Engineer: The target is a bacterial kinase, with this sequence: MAGQLVIFVGLQAAGKSSFFRERFASTHAHVSKDLMPRAARDKESRQLAQIEQALLIGQPVVVDNTNPRAADRAPLIELARRYEARVVGYFFEPGIQDSLRRNAAREPQVPKVAIFTTAKKLQPPSFEEGFDEIHDVRLAEGGGFSVAQRAR

The starting minibinder is: QEFDLDFLDRELLRRLQRFFTDEQLRIIYKEIEERYEEARRRNGGNVDLEDLEDEIFEEFEDAFGGDDDEELVDAFRPFLRRAFERIREQQ

A model of the two together, with the target as the first chain:
Amino acid sequence: MAGQLVIFVGLQAAGKSSFFRERFASTHAHVSKDLMPRAARDKESRQLAQIEQALLIGQPVVVDNTNPRAADRAPLIELARRYEARVVGYFFEPGIQDSLRRNAAREPQVPKVAIFTTAKKLQPPSFEEGFDEIHDVRLAEGGGFSVAQRAR
Amino acid sequence: QEFDLDFLDRELLRRLQRFFTDEQLRIIYKEIEERYEEARRRNGGNVDLEDLEDEIFEEFEDAFGGDDDEELVDAFRPFLRRAFERIREQQ
């Protein structure tokens, strides 16, 4: 069976890693720049290699990064298409104040400038990019996630 | 408004404003100030500005992703240096 490439899109501290653990950890490989040494060079090339390895063997894989711009997502989508993998996006509803609050409560924290920078760059994913599915994710007030598949 | 951004020269401020609101710049400045004071307490009242700059950039480099906007990265280093100068002047 052809593989699946899942691309998360959202701010730091938007709940992406928690969402991965809840919905994908038992079935999908986890690719994240946060799992690499902080000082590591060529993180982009290493990440593409990890993704390609999973796609080659038909293993579904989640790319758990901010992935803010269409230009950032394009090489991932192109790679998935080469292996005829299904491309699925999860857009975490941006909220700067919510991300600042969650970031302050976690370890390790990112600098606030990173959250502001990502928020400025963020382009909601669109089907024109080549996604087969797009899902919109919101954190519920009582905890948990609300997920709605976006209509074409 | 707690303080004026006029300590930044006009061209540098314009470059930063492409990415951040004035309120966000004040928040970032406050975060830099907290890091400066933390380093000062850590080192018995002395701050090695080159070491602190490198420490902050190491953290921010992860956040910028290496593929991030070169214009922002190029503006942020002078912003840090001007912020440090202002913080010292207020000591």
């Amino acid at each position: 069976m052809a593989g699946q490439l899942v691309i998360f899109v959202g701010l730091q501290a938007a709940g992406k890693s928690s969402f991965f653990r809840e919905r994908f950890a038992s079935t999908h490989a986890h690719v994240s720049k946060d799992l690499m040494p902080r000082a590591a060079r060529d993180k982009e090339s290493r990440q593409l290699a990890q993704i390609e390895q999973a796609l080659l063997i038909g293993q579904p894989v989640v790319v758990d990064n901010t992935n803010p711009r269409a230009a950032d997502r394009a090489p991932l989508i192109e790679l998935a298409r080469r292996y005829e993998a299904r491309v699925v996006g999860y857009f975490f509803e941006p909220g700067i104040q919510d991300s600042l609050r969650r970031n302050a409560a976690r370890e390790p924290q990112v600098p606030k400038v990173a959250i502001f920078t990502t928020a400025k760059k963020l382009q909601p994913p669109s089907f024109e990019e080549g996604f087969d599915e797009i899902h919109d994710v919101r954190l519920a007030e009582g905890g948990g996630f609300s997920v709605a598949q976006r209509a074409r | 408004q707690e303080f004026d951004l006029d300590f930044l020269d006009r061209e540098l401020l314009r470059r930063l404003q492409r990415f951040f609101t004035d309120e966000q710049l004040r928040i970032i400045y406050k975060e830099i100030e907290e890091r400066y004071e933390e380093a000062r307490r850590r080192n018995g009242g002395n701050v090695d500005l080159e070491d602190l700059e490198d420490e902050i950039f190491e953290e921010f480099e992860d956040a910028f992703g290496g593929d991030d906007d070169e214009e922002l990265v190029d503006a942020f280093r002078p912003f840090l240096r001007r912020a440090f100068e202002r913080i010292r002047e207020q000591q």

All structures and binding effects here are computed rather than measured, so they may be mistaken.

The first mutant is A63P/F64H, in helix 3. Binder A63 rests on target A114, while F64 grazes target T117 and K121. Is my colleague right to expect weaker binding?

Analyst: Yes, it is predicted to be weaker. The binder shifts, leaving P63 only brushing target K33 and H64 brushing target E44, N65 and T66. Binder F60 also leaves target P111. Proline may distort the helix, but the two changes cannot be separated.

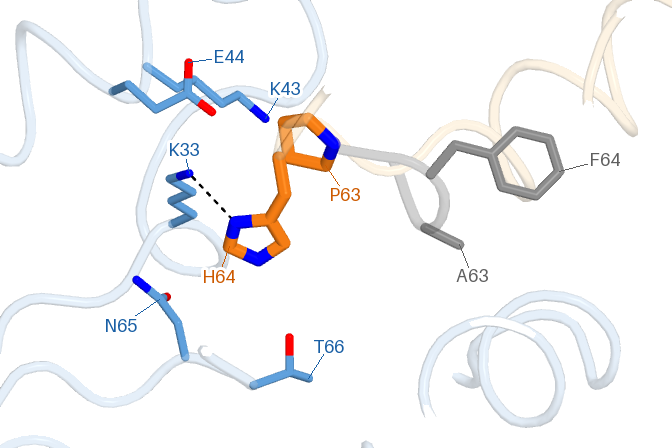
A63P/F64H near target K33, E44, N65 and T66, with the old binder laid onto the new pose, old side chains gray, new ones orange and target residues blue. In every panel, a dashed line is a polar contact in that particular model; only those that persist from model to model count as bonds in the text.

Engineer: Does F64Q alone, replacing that ring at the edge of target T117 and K121, damage the interface?

Analyst: No, it is predicted to benefit binding, and this becomes the parent sequence. In a shifted pose, Q64 hydrogen-bonds to both residues. Binder F60 trades target P111 for A114 and T117, and binder A63 leaves A114 and bonds through its backbone to target Q12. An amide probably suits these polar neighbors better than a phenyl ring.

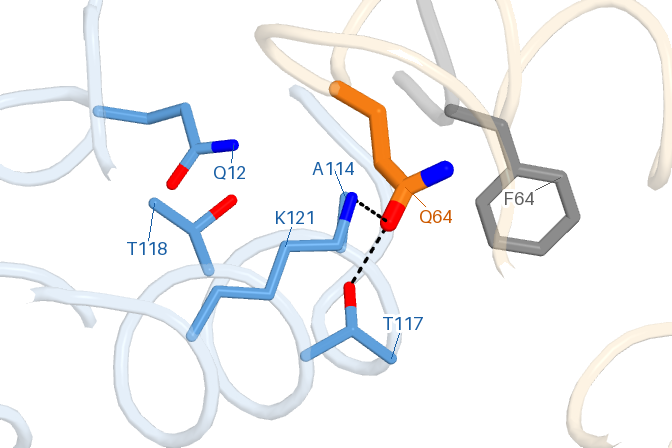
F64Q with target Q12, A114, T117, T118 and K121.

Engineer: Binder A63 now touches target V110 as well as Q12. Is A63R beneficial, detrimental or neutral?

Analyst: Detrimental, by prediction. R63 keeps those contacts, reaches target P111 and forms a salt bridge with target D34, but it also approaches the positive target R38. Binder F60 loses target A114. Repulsion and bulk may outweigh the new bridge.

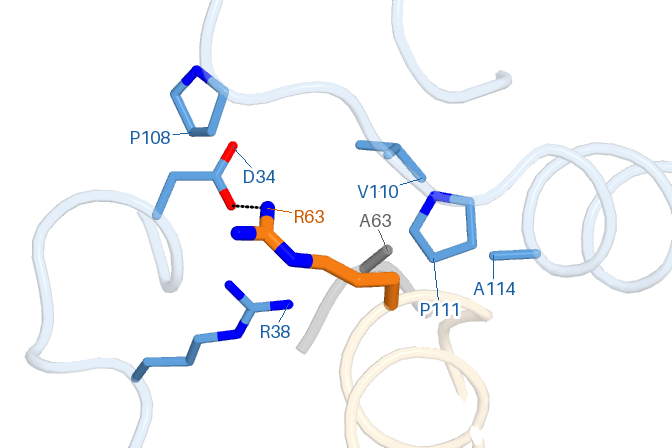
A63R with target D34, R38, V110, P111 and A114.

Engineer: Binder Q24, in helix 2, lies against target F116. My colleague thinks Q24I binds more poorly. Do you agree?

Analyst: Yes, the prediction supports your colleague. I24 still meets F116, but binder F20 loses its contact with target T117, and binder Q64 its hydrogen bond there. The branched side chain may disturb how its neighbors sit.

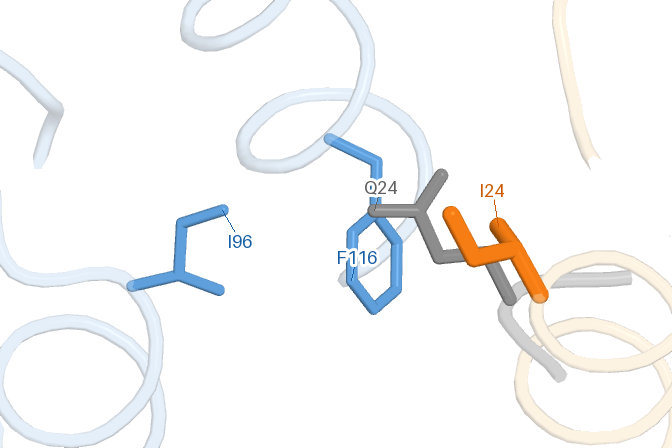
Q24I with target I96 and F116.

Engineer: In the same helix, I28 nestles against target V113 and F116. Can you tell me whether I28T harms the interface?

Analyst: Binding is expected to hold, without gain, so the parent sequence stays. T28 keeps V113 and loses F116, which suggests that this particular contact is dispensable.

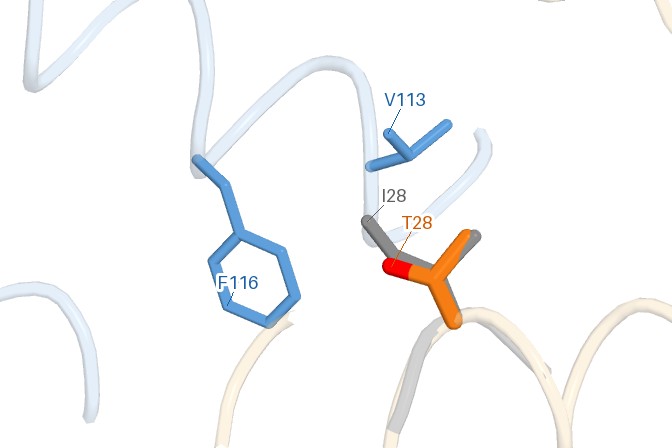
I28T with target V113 and F116.

Engineer: Binder E31, also in helix 2, lies along target P111 and K112 and hydrogen-bonds to the K112 backbone. Which label fits E31R: beneficial, detrimental or neutral?

Analyst: Detrimental, with a large predicted loss. The mutant cannot be placed reliably on the target, so its contacts are unknown. Arginine probably cannot replace a carboxylate as an acceptor for the backbone, and it would bring positive charge near K112.

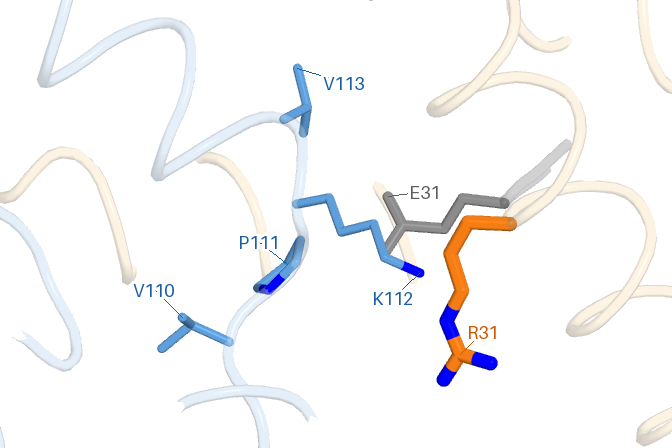
E31R with target V110, P111, K112 and V113.

Engineer: Binder F20, in a loop, covers target V113, F116 and T117. Is it true, as my colleague suspects, that F20Y weakens binding?

Analyst: No, predicted binding is comparable, and F20 stays. Y20 keeps those contacts and hydrogen-bonds to T117, while binder Q64 now touches T117 without bonding. The backbones of binder G65 and D67 lose their bonds to target K121. Gains and losses may cancel.

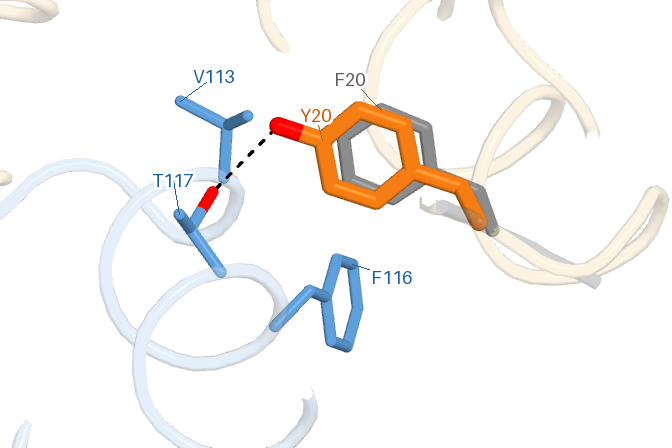
F20Y with target V113, F116 and T117.

Engineer: Binder F19, in helix 1, skims target K120, and binder E31 holds target P111 and K112. Does F19D/E31M damage the interface?

Analyst: Yes, computed binding suffers greatly. D19 still skims K120, and M31 touches P111 and K112 but lacks the backbone hydrogen bond. Binder D62 gains a salt bridge with target R38. The missing bond is a plausible cause, although aspartate could also destabilize helix 1.

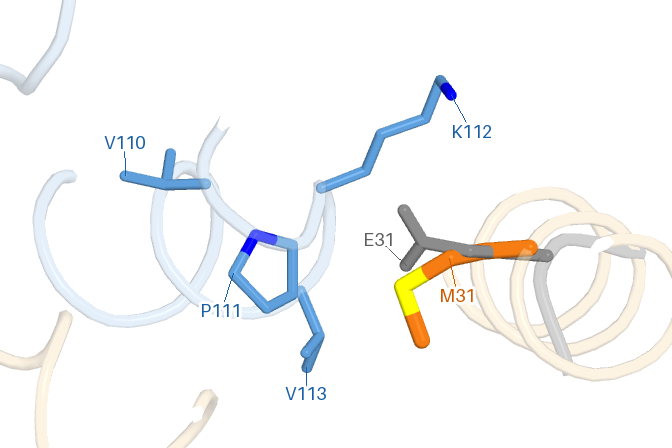
E31M with target V110, P111, K112 and V113.

Engineer: E31D/G65E shortens that same glutamate and replaces a loop glycine whose backbone bonds to target K121. Beneficial, detrimental or neutral?

Analyst: Beneficial in the prediction, and both changes join the parent sequence. D31 keeps the bond to the target K112 backbone. E65 keeps the K121 bond and reaches target K33 and N65. Binder R35 now meets target P111 and bonds to the V110 backbone, and binder E58 pairs with target R38. Preserving the acceptor while widening the interface probably helps, though neither change can be credited alone.

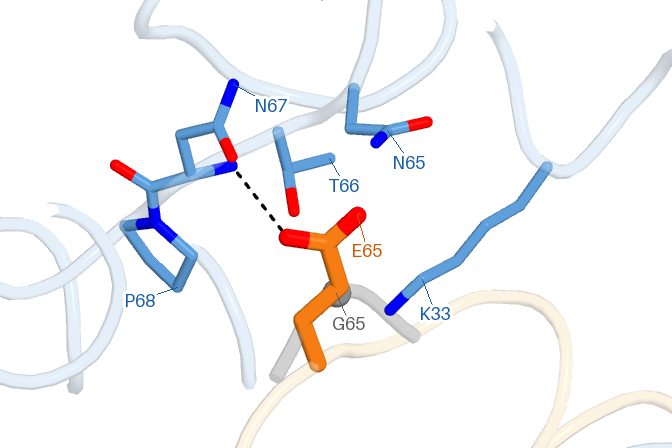
G65E with target K33, N65, T66 and N67.

Engineer: Binder E11, in helix 1, has no lasting contact with the target. My colleague expects E11D to bind more poorly. What is your opinion?

Analyst: Modelled binding is about the same, so E11 stays. D11 makes no steady contact either, which probably explains the tolerance. Elsewhere, binder Q64 gains a bond to target K121, and binder E58 loses its bridge to target R38.

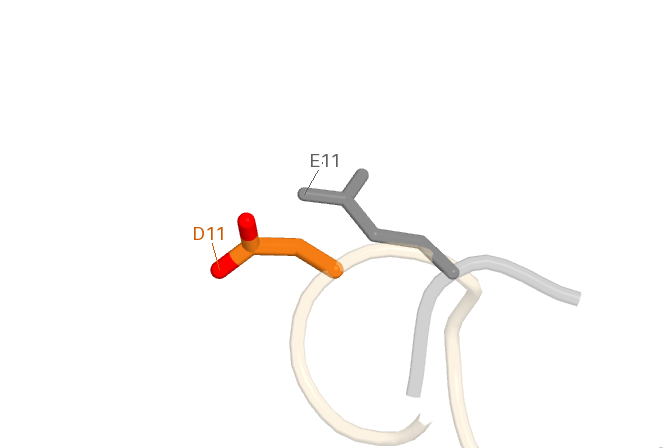
E11D, with no target residue close enough to be drawn.

Engineer: In helix 3, E59 forms a salt bridge with target R38 and touches P111, while F60 sits on target V113 and A114. Would E59D/F60H hurt binding?

Analyst: No, it is predicted to hold, and the parent sequence is unchanged. The binder shifts, putting D59 on target A114 and H60 on target V113 and T117. Binder D51 and D69 pair with target R38 and R69 respectively, and binder R35 bonds to the target Q109 backbone. Binder E65 loses target K33 and N65, so the new pose may be an even trade.

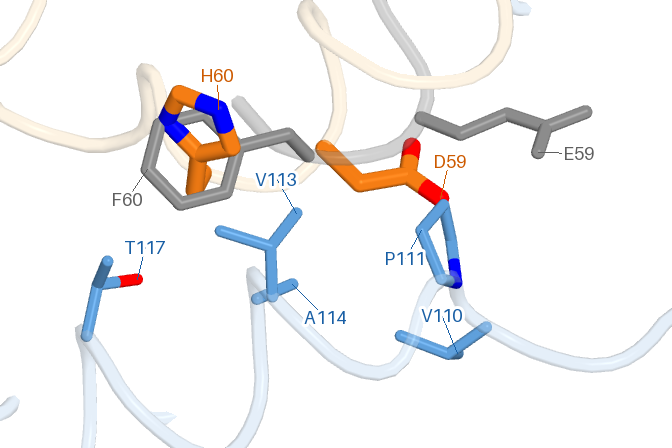
E59D/F60H with target P111, V113, A114 and T117, the old binder laid onto the new pose.

Engineer: E59A removes that same glutamate from beside target R38 and P111. Would you call it beneficial, detrimental or neutral?

Analyst: Beneficial, as computed, and it becomes the parent sequence. A59 keeps P111, although neither it nor binder E58 now bridges to R38. Binder R35 bonds to the target Q109 backbone, and binder Q64 to target K121 and the A114 backbone. A small, helix-favoring residue may let its neighbors seat better.

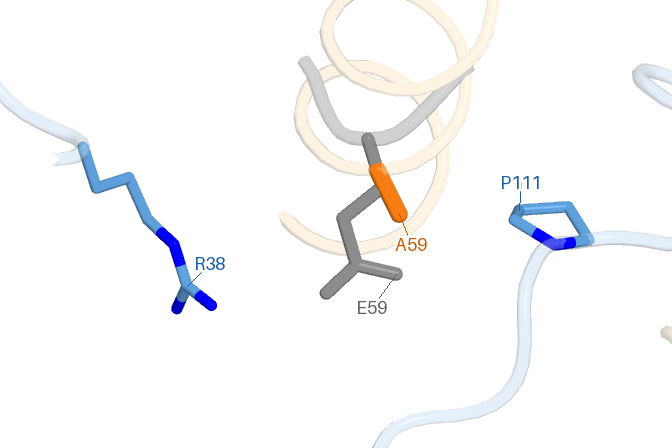
E59A with target R38 and P111.

Engineer: Is my colleague right that A59V, enlarging that alanine against target P111, weakens binding?

Analyst: Yes, according to the prediction. V59 still touches P111, and binder D62 pairs with target K43. However, binder Q64 loses its bonds to target A114 and K121, and binder E65 its backbone bond to target K33. Valine's branching may fit this helical site less well.

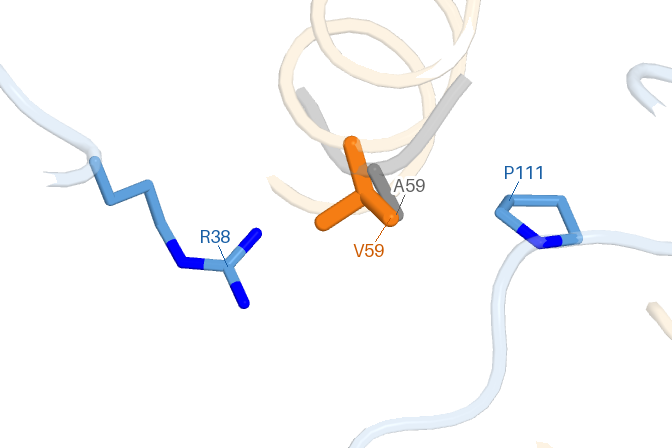
A59V with target R38 and P111.

Engineer: Binder I28 still contacts target V113 and F116. Does I28T damage the interface in this parent sequence?

Analyst: No, predicted binding again holds, and I28 stays. T28 retains only V113, while binder A63 picks up target V110. Other binder residues probably cover F116 well enough.

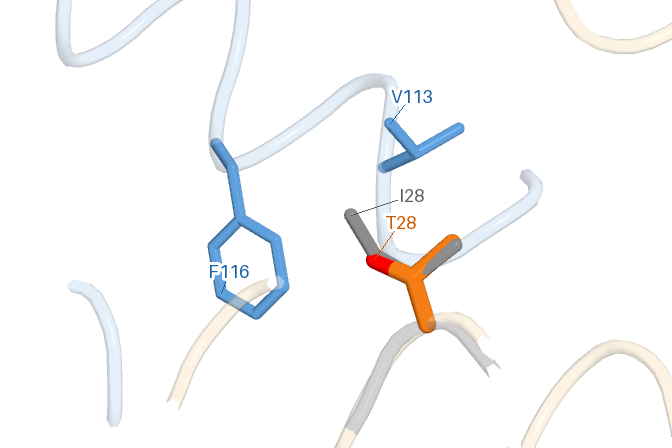
I28T beside target V113 and F116.

Engineer: Choose a label for F19Y, in helix 1, where the ring just reaches target K120: beneficial, detrimental or neutral.

Analyst: Neutral, by prediction, so it is not carried forward. Y19 is just as marginal against K120, and its hydroxyl seems to add little.

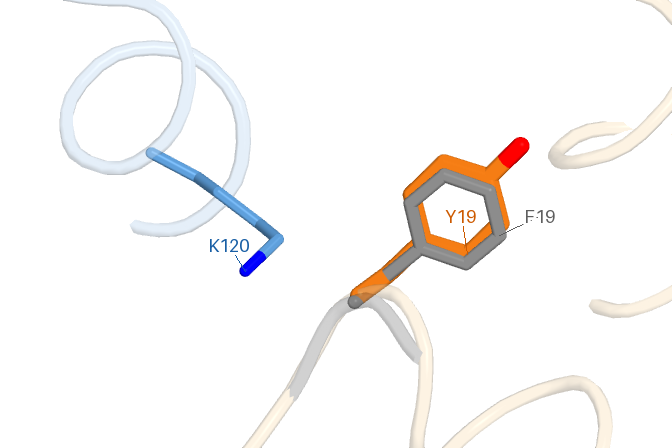
F19Y with target K120.

Engineer: Which design is best overall?

Analyst: The one carrying E31D/E59A/F64Q/G65E. It is predicted to bind far better than the start, with a confidently modelled interface.

Its sequence is: QEFDLDFLDRELLRRLQRFFTDEQLRIIYKDIEERYEEARRRNGGNVDLEDLEDEIFEAFEDAQEGDDDEELVDAFRPFLRRAFERIREQQ

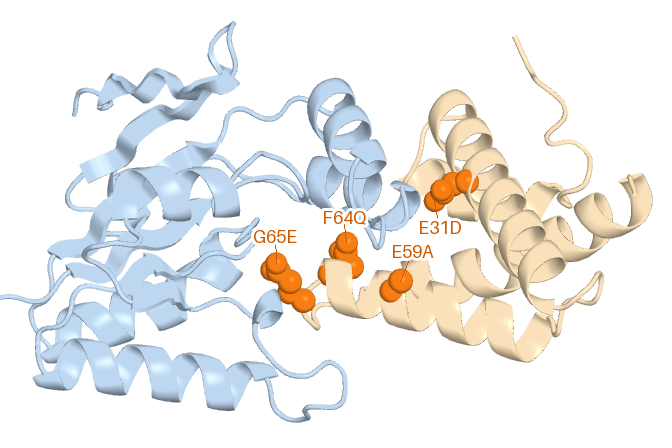
The final complex, with the target pale blue, the binder pale orange and the side chains of E31D/E59A/F64Q/G65E as orange spheres.

Engineer: What does this target want from a binder?

Analyst: The predictions favor a mostly hydrophobic cover over target V113, A114, F116 and T117, supplied by binder F20, Q24, I27, I28, F60, L72 and F76. Tyrosine at 20 and threonine at 28 are tolerated, while glutamine does better than isoleucine at 24.

Around that patch, they favor polar anchors. Binder position 31 wants a carboxylate to bond to the target K112 backbone, with binder R35 reaching the target Q109 backbone. Glutamine suits binder position 64, where it bonds to target A114, T118 and K121. In the loop, binder E65 meets target K33, N65 and T66, though its benefit is seen only together with D31. Binder D62 pairs with target R38, and binder D67 with target R69 and K121.

They also favor alanine at binder positions 59 and 63, and argue against valine at 59, arginine at 63 and possibly proline there. Above all, they argue for keeping the acid at 31, since both mutants lacking it fare far worse. An extra salt bridge is no guarantee of better predicted binding, especially when hydrogen bonds or packing are lost along the way.